Student: The target is a cupin type-2 domain-containing protein: MILVETIPMATNLSKQNIYEKASQFSAHWTPKIIGELNGQHVKLAKLFGEFGWHSHQDEDELFLVLKGQVIIQLRNNQNGDIVLNEGDMFIIPRGVEHNPKADNGECTVLLFEPASTINTGDQRNDKTKLELERI

The starting minibinder is: QNAAELLALATYYLAMARAGGPDADLYFRLYKEYLQKYNEQAEKDDRANRQQGQSQSQGRRRQ

Predicted structure:
């Protein structure tokens, strides 16, 4: 006899197309959760203009550019800003103050970071998103 | 105002801020204001479009 109830329930065993997911929203600086694994969220965001300086004391944050360009300013970085083009990836270490900018039109990014991460980090303002839409 | 008009205003004010004149700080503040207005309208429009297009996103909206 097989005890079916001991098999972990799968949440969703279907692939996702990241570009199709990105087409479902238009707001800027408003990340959408598209997946969750090992206590971390996979998010999509569209970037336009400048976000603002902030840091995440307890969370590293991965940026992967899917379309466009983002420039990540780092506080006190002698080597200059980090320019990410389509296909580029960069991990912002916890504690590092940074300011993402999309100076050359809209940029679409995939973010990978702990579920505890709040988008404005150490700041609380009108851009702070305490709950994110799952799509 | 519709979302396209709001984004056009935000884009214009960002360009004016980057031009570097004496009112650059004012234009940057206006850019932020109109981008926030755009985001609010875009969220409403995106949610409505997903419901009509069979999107099953029941995401935690509001807040």
């Amino acid at each position: 006899m097989i005890l079916v109830e001991t098999i972990p329930m799968a949440t969703n065993l279907s692939k996702q197309n990241i570009y199709e997911k990105a087409s479902q929203f238009s707001a800027h600086w408003t990340p959408k959760i598209i997946g969750e694994l090992n206590g971390q969220h996979v998010k999509l965001a569209k970037l336009f203009g400048e976000f603002g300086w902030h840091s995440h004391q307890d969370e590293d944050e991965l940026f992967l550019v899917l379309k466009g360009q983002v420039i990540i300013q780092l506080r006190n970085n002698q080597n200059g800003d980090i320019v990410l083009n389509e296909g580029d990836m960069f991990i912002i270490p916890r504690g590092v103050e940074h300011n993402p900018k999309a100076d050359n039109g809209e940029c679409t990014v995939l973010l990978f970071e702990p579920a505890s991460t709040i988008n404005t980090g150490d700041q609380r303002n009108d851009k702070t998103k305490l709950e994110l839409e799952r799509i | 105002q519709n979302a396209a008009e709001l984004l056009a205003l935000a884009t214009y004010y960002l360009a004016m801020a980057r031009a570097g004149g004496p009112d650059a700080d004012l234009y940057f503040r206006l850019y932020k204001e109109y981008l926030q207005k755009y985001n609010e309208q875009a969220e409403k429009d995106d949610r409505a479009n997903r419901q009509q297009g069979q999107s099953q996103s029941q995401g935690r909206r509001r807040q």

All structures and changes in binding here are computed, not measured.

What happens with phenylalanine in place of binder Tyr31 and valine in place of Arg47? Tyr31 hydrogen-bonds to the target backbone at Phe48 and Glu50, and Arg47 forms a salt bridge with target Glu133.

Tutor: The predicted effect is negative, with no reliable pose. Phenylalanine lacks the hydroxyl and valine the charge, so either loss could matter.

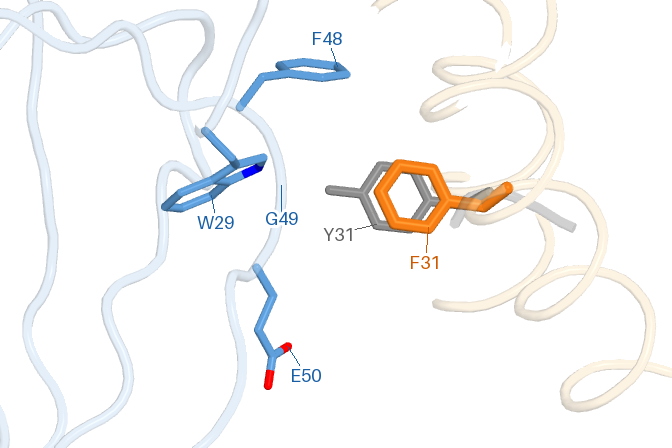
Phenylalanine (orange) in place of Tyr31 (gray), near target Phe48 and Glu50 (blue). The close-ups each come from a single predicted structure, whose polar contacts are dashed; the description keeps to bonds found in a majority of the models.

Student: And glutamine in place of both Glu43 and Ser57? Glu43 touches target Ala27 and pairs with target Lys32, though near the like-charged Glu133. Ser57 has no lasting contact.

Tutor: This candidate is less likely to bind, by the model, and its placement is uncertain. Perhaps the salt bridge outweighs the repulsion.

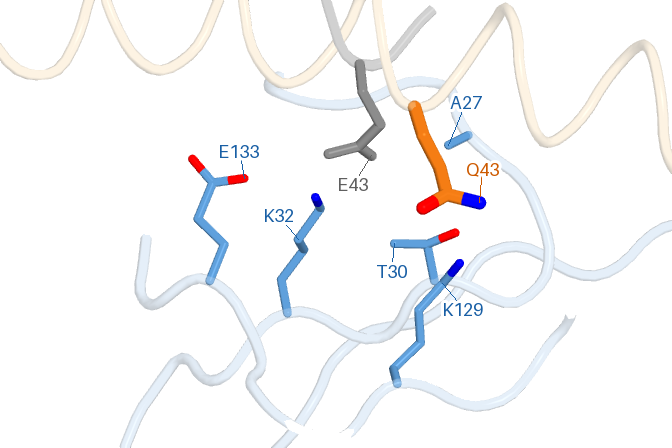
Glutamine in place of Glu43, near target Lys32 and Glu133.

Student: Glutamine in place of Arg18, lysine in place of Arg47 and leucine in place of Arg50? These arginines meet target Asp103, Glu133 and Gln24, respectively.

Tutor: Together they are predicted to be neutral, so the start remains the incumbent. Gln18 grazes target Asp103, Leu50 grazes Glu133, and Lys47 finds no steady partner. The arginines seem dispensable at this stage.

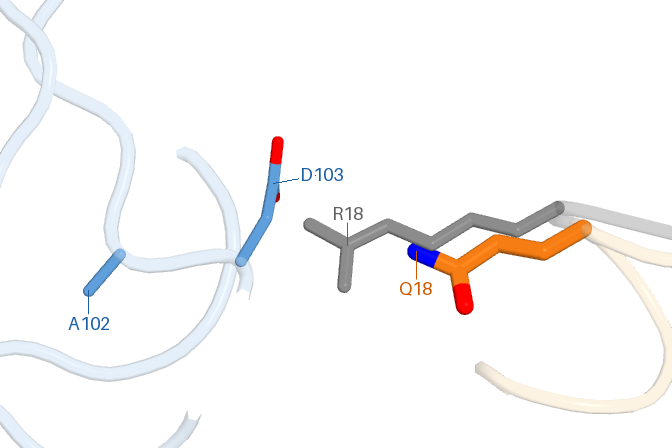
Glutamine in place of Arg18, near target Asp103.

Student: What about serine in place of Thr11, which rests on target Phe48, and glutamate in place of Gln51, which has no stable contact?

Tutor: The predicted effect is positive, making this the incumbent. Ser11 only brushes Phe48 and Glu51 stays free, while binder Leu7 now reaches target His28. A smaller residue may let the first helix settle differently, though neither mutation is tested alone.

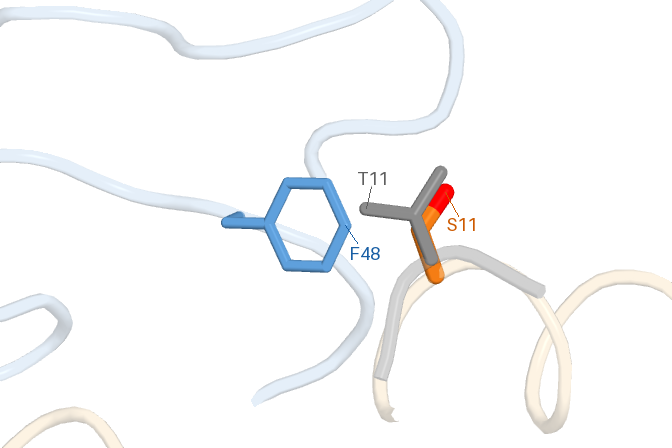
Serine in place of Thr11, near target Phe48.

Student: Phenylalanine in place of Leu35 and lysine in place of Tyr38? Both originals lie against target His28, and Tyr38 hydrogen-bonds to the backbone of target Ser26.

Tutor: The pair is predicted to be deleterious, and no dependable pose emerges. Phenylalanine may crowd His28, or lysine may replace the tyrosine ring poorly.

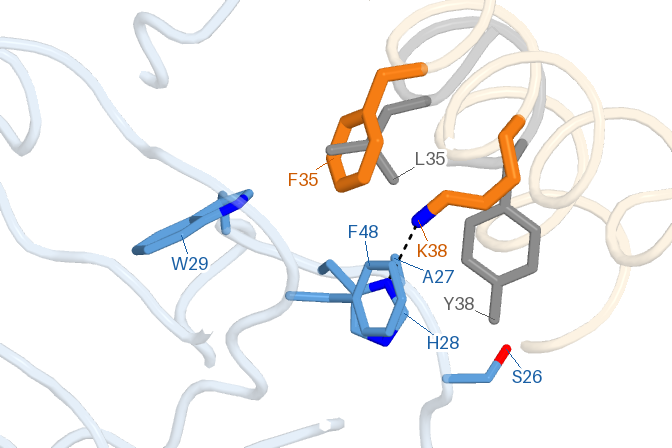
Phenylalanine in place of Leu35 and lysine in place of Tyr38, near target Ser26 and His28.

Student: Leucine in place of Glu43 and histidine in place of Asp46? Glu43 pairs with target Lys32, while Asp46 touches target Phe25 and hydrogen-bonds to the Ser26 backbone.

Tutor: The predicted effect is strongly negative. New contacts are uncertain, but losing both carboxylates plausibly loosens the second helix's hold.

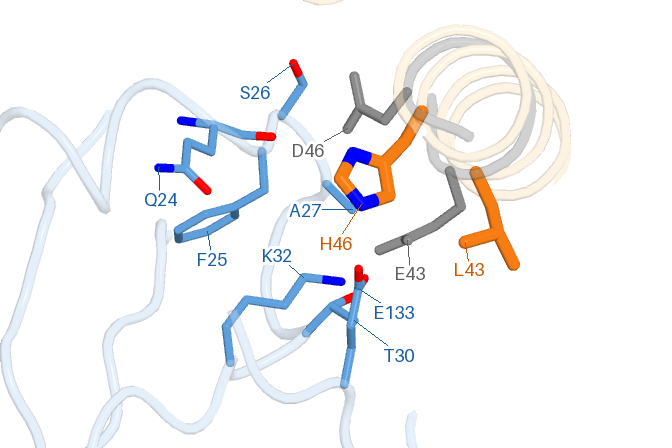
Leucine in place of Glu43 and histidine in place of Asp46, overlaid on the earlier pose near target Ser26 and Lys32.

Student: Glutamine in place of Arg18, glutamate in place of Leu35 and aspartate in place of Asn39? Arg18 bridges to target Glu50 and Asp103. The others contact target His28, with Asn39 bonding to its backbone.

Tutor: Binding is less likely, by the model, and the pose is unresolved. Burying two acids against that loop may be costly.

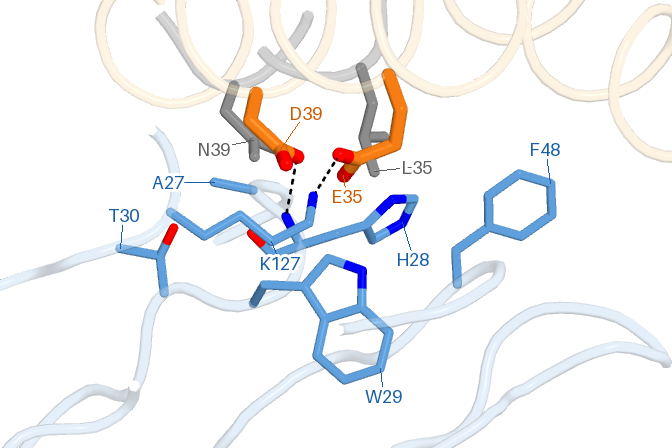
Aspartate in place of Asn39 and glutamate in place of Leu35, near target Ala27 and His28.

Student: How about phenylalanine in place of Leu7 and glutamine in place of the binder's Lys32? Leu7 sits against target His28 and Phe48, while the lysine skims target Asp126 and Lys127.

Tutor: This is predicted to be strongly beneficial and becomes the incumbent. Phe7 keeps both partners, and Gln32 skims Lys127. Binder Ser11 and Leu14 gain packing against target Phe48 and Gly49, respectively. The ring probably suits its aromatic neighbors, although removing a positive charge near Lys127 could also help.

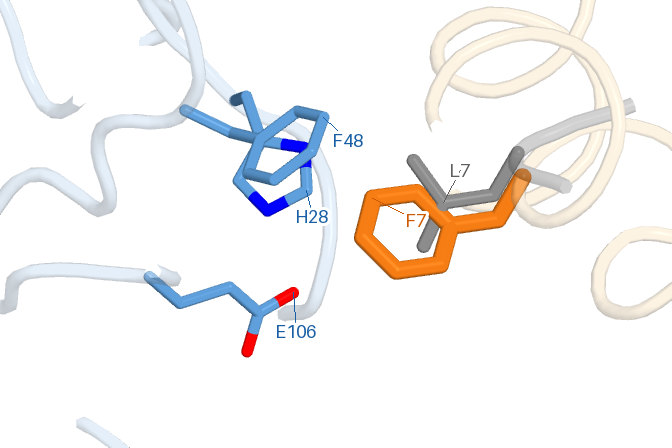
Phenylalanine in place of Leu7, near target His28 and Phe48.

Student: Arginine in place of Asp46, which bonds to target Ser26, and lysine in place of Arg50, now paired with target Glu133?

Tutor: By the model, this candidate is much less likely to bind and has no trustworthy pose. Arginine is long and cannot accept hydrogen bonds as aspartate does, which may explain it.

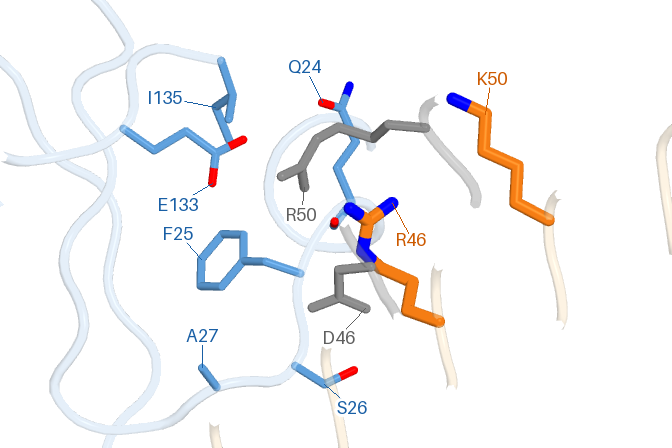
Arginine in place of Asp46 and lysine in place of Arg50, near target Ser26 and Glu133.

Student: Tyrosine in place of Leu14, serine in place of Gln52 and glutamine in place of Arg62? Only Leu14 has steady contacts, with target Phe48 and Gly49.

Tutor: The predicted effect is positive, and all three join the incumbent. Tyr14 keeps those contacts, reaches target Glu50 and hydrogen-bonds to Asp103. Binder Arg18 gains a bond to the Asp103 backbone, leaving target Glu50 and the like-charged Lys101. Ser52 and Gln62 remain unengaged, so tyrosine's reach and hydroxyl are a plausible but unproven explanation.

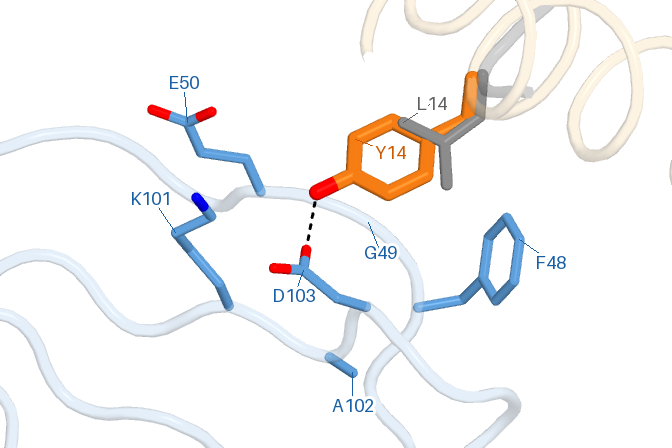
Tyrosine in place of Leu14, near target Phe48, Glu50 and Asp103.

Student: Asparagine in place of Arg18 and glutamine in place of Tyr31? Arg18 holds target Asp103, and Tyr31 lies on target Phe48 and Gly49, bonding to that loop's backbone.

Tutor: They are predicted to be strongly deleterious. Asn18 loses contact, Gln31 scarcely reaches the loop, and binder Tyr14 and Phe28 come away from target Glu50. Both replacements seem too short.

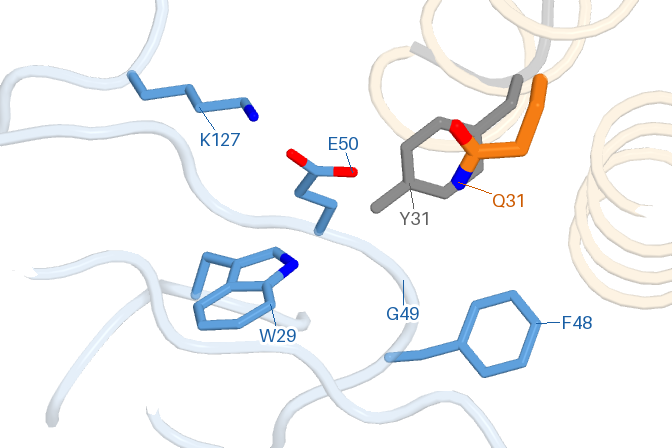
Glutamine in place of Tyr31, near target Phe48, Gly49 and Glu50.

Student: Leucine in place of both Phe7 and Ser11? Each touches target Phe48, and Phe7 also meets His28.

Tutor: A large negative effect is predicted, without a clear pose. Leu7 is tolerated in earlier incumbents, so crowding at position 11 may compound the loss of the ring.

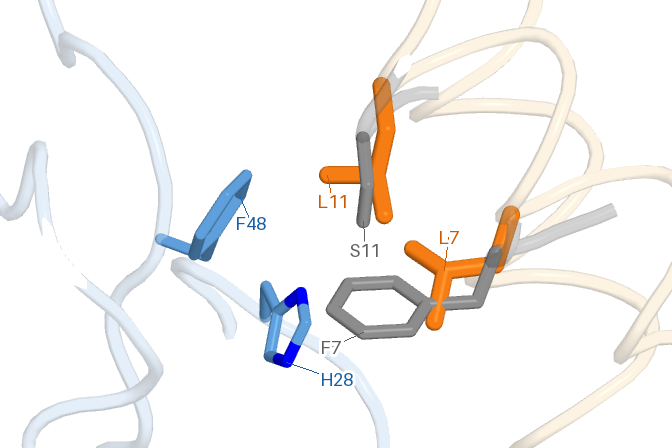
Leucine in place of Phe7 and Ser11, near target His28 and Phe48.

Student: Tyrosine in place of Gln36, leucine in place of Asp46 and valine in place of Arg50? Gln36 brushes target Asp126, Asp46 bonds to target Ser26, and Arg50 engages target Gln24 and Glu133.

Tutor: The combination is predicted to be deleterious. Leu46 just grazes Gln24, and the others hold nothing steadily. Nonpolar side chains apparently cannot make up for the lost polar bonds.

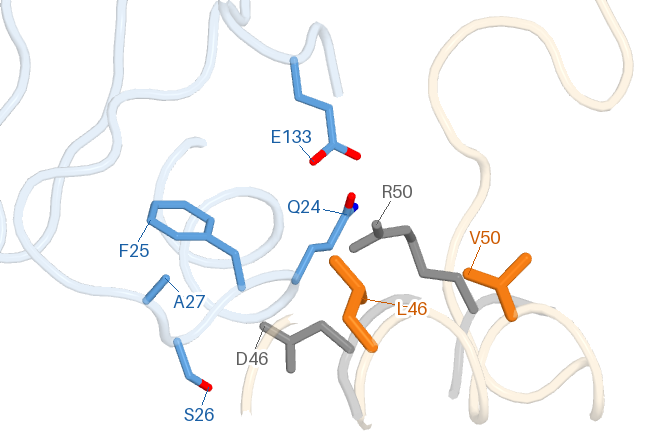
Leucine in place of Asp46 and valine in place of Arg50, near target Gln24, Ser26 and Glu133.

Student: And leucine in place of Asp46, isoleucine in place of Arg50, and leucine in place of Phe28, which leans on target Glu50?

Tutor: The model makes binding less likely. Leu28 hardly reaches Glu50, Leu46 grazes target Gln24, and Ile50 is unengaged. The same missing polar bonds probably contribute.

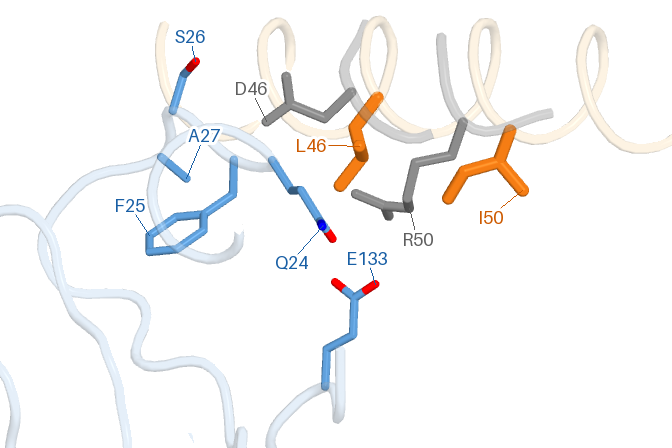
Leucine in place of Asp46 and isoleucine in place of Arg50, near target Gln24, Ser26 and Glu133.

Student: Lysine in place of Tyr14 and tyrosine in place of Arg18? Both originals bond to target Asp103.

Tutor: The predicted effect is sharply negative, and the binder cannot be placed reliably. A ring and a positive charge remain, so their arrangement seems to matter.

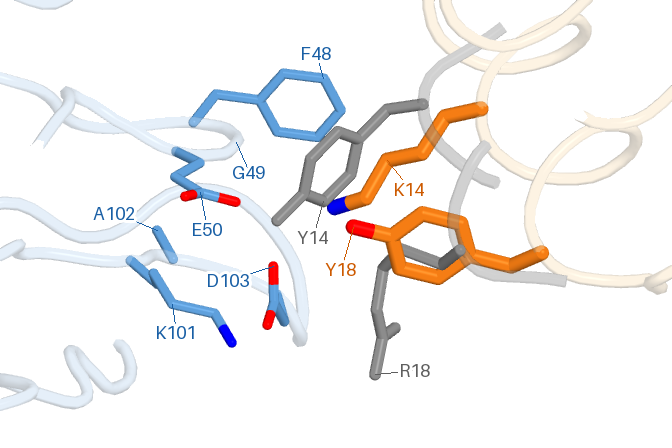
Lysine in place of Tyr14 and tyrosine in place of Arg18, near target Glu50 and Asp103.

Student: Tryptophan in place of Tyr31, and tyrosine in place of both Leu35 and Asp46? Their target partners include Phe48, His28 and Ser26, respectively.

Tutor: This candidate is far less likely to bind, by the model, with no settled pose. Every replacement is bulkier, suggesting crowding.

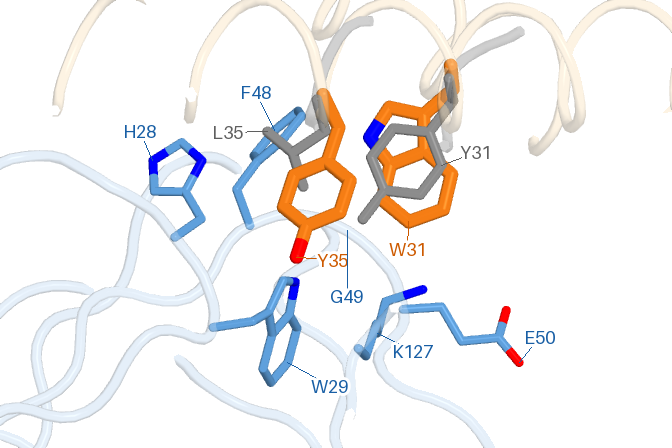
Tryptophan in place of Tyr31 and tyrosine in place of Leu35, near target His28 and Phe48.

Student: Which design is best overall?

Tutor: The incumbent carrying Phe7, Ser11, Tyr14, Gln32, Glu51, Ser52 and Gln62. Its interface is confidently modelled, and it is predicted to be far more likely to bind than the start: QNAAELFALASYYYAMARAGGPDADLYFRLYQEYLQKYNEQAEKDDRANRESGQSQSQGRRQQ

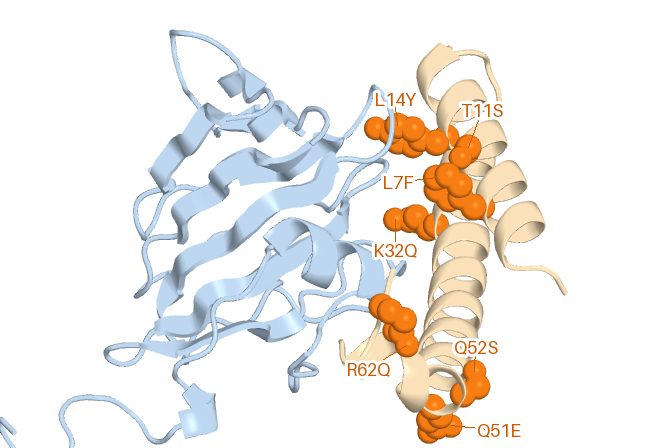
The final complex, with the target pale blue, the binder pale orange and mutated side chains as orange spheres.

Student: What does this target want from a binder?

Tutor: On the first helix, the predictions favor aromatic Phe7 against target His28 and Phe48, a small residue at 11, and Tyr14 and Arg18 bonding to target Asp103. On the second, they favor Phe28 and Tyr31 along the target's Phe48 to Glu50 loop, with Leu35, Tyr38 and Asn39 around target His28. Farther along they favor polar partners: Glu43 for target Lys32, Asp46 for target Ser26 and, less certainly, Arg50 for target Glu133.

They disfavor bulk at binder position 11, acids at 35 and 39, and replacing Tyr31 or Asp46. Since every candidate combines mutations, each single-position preference remains an inference.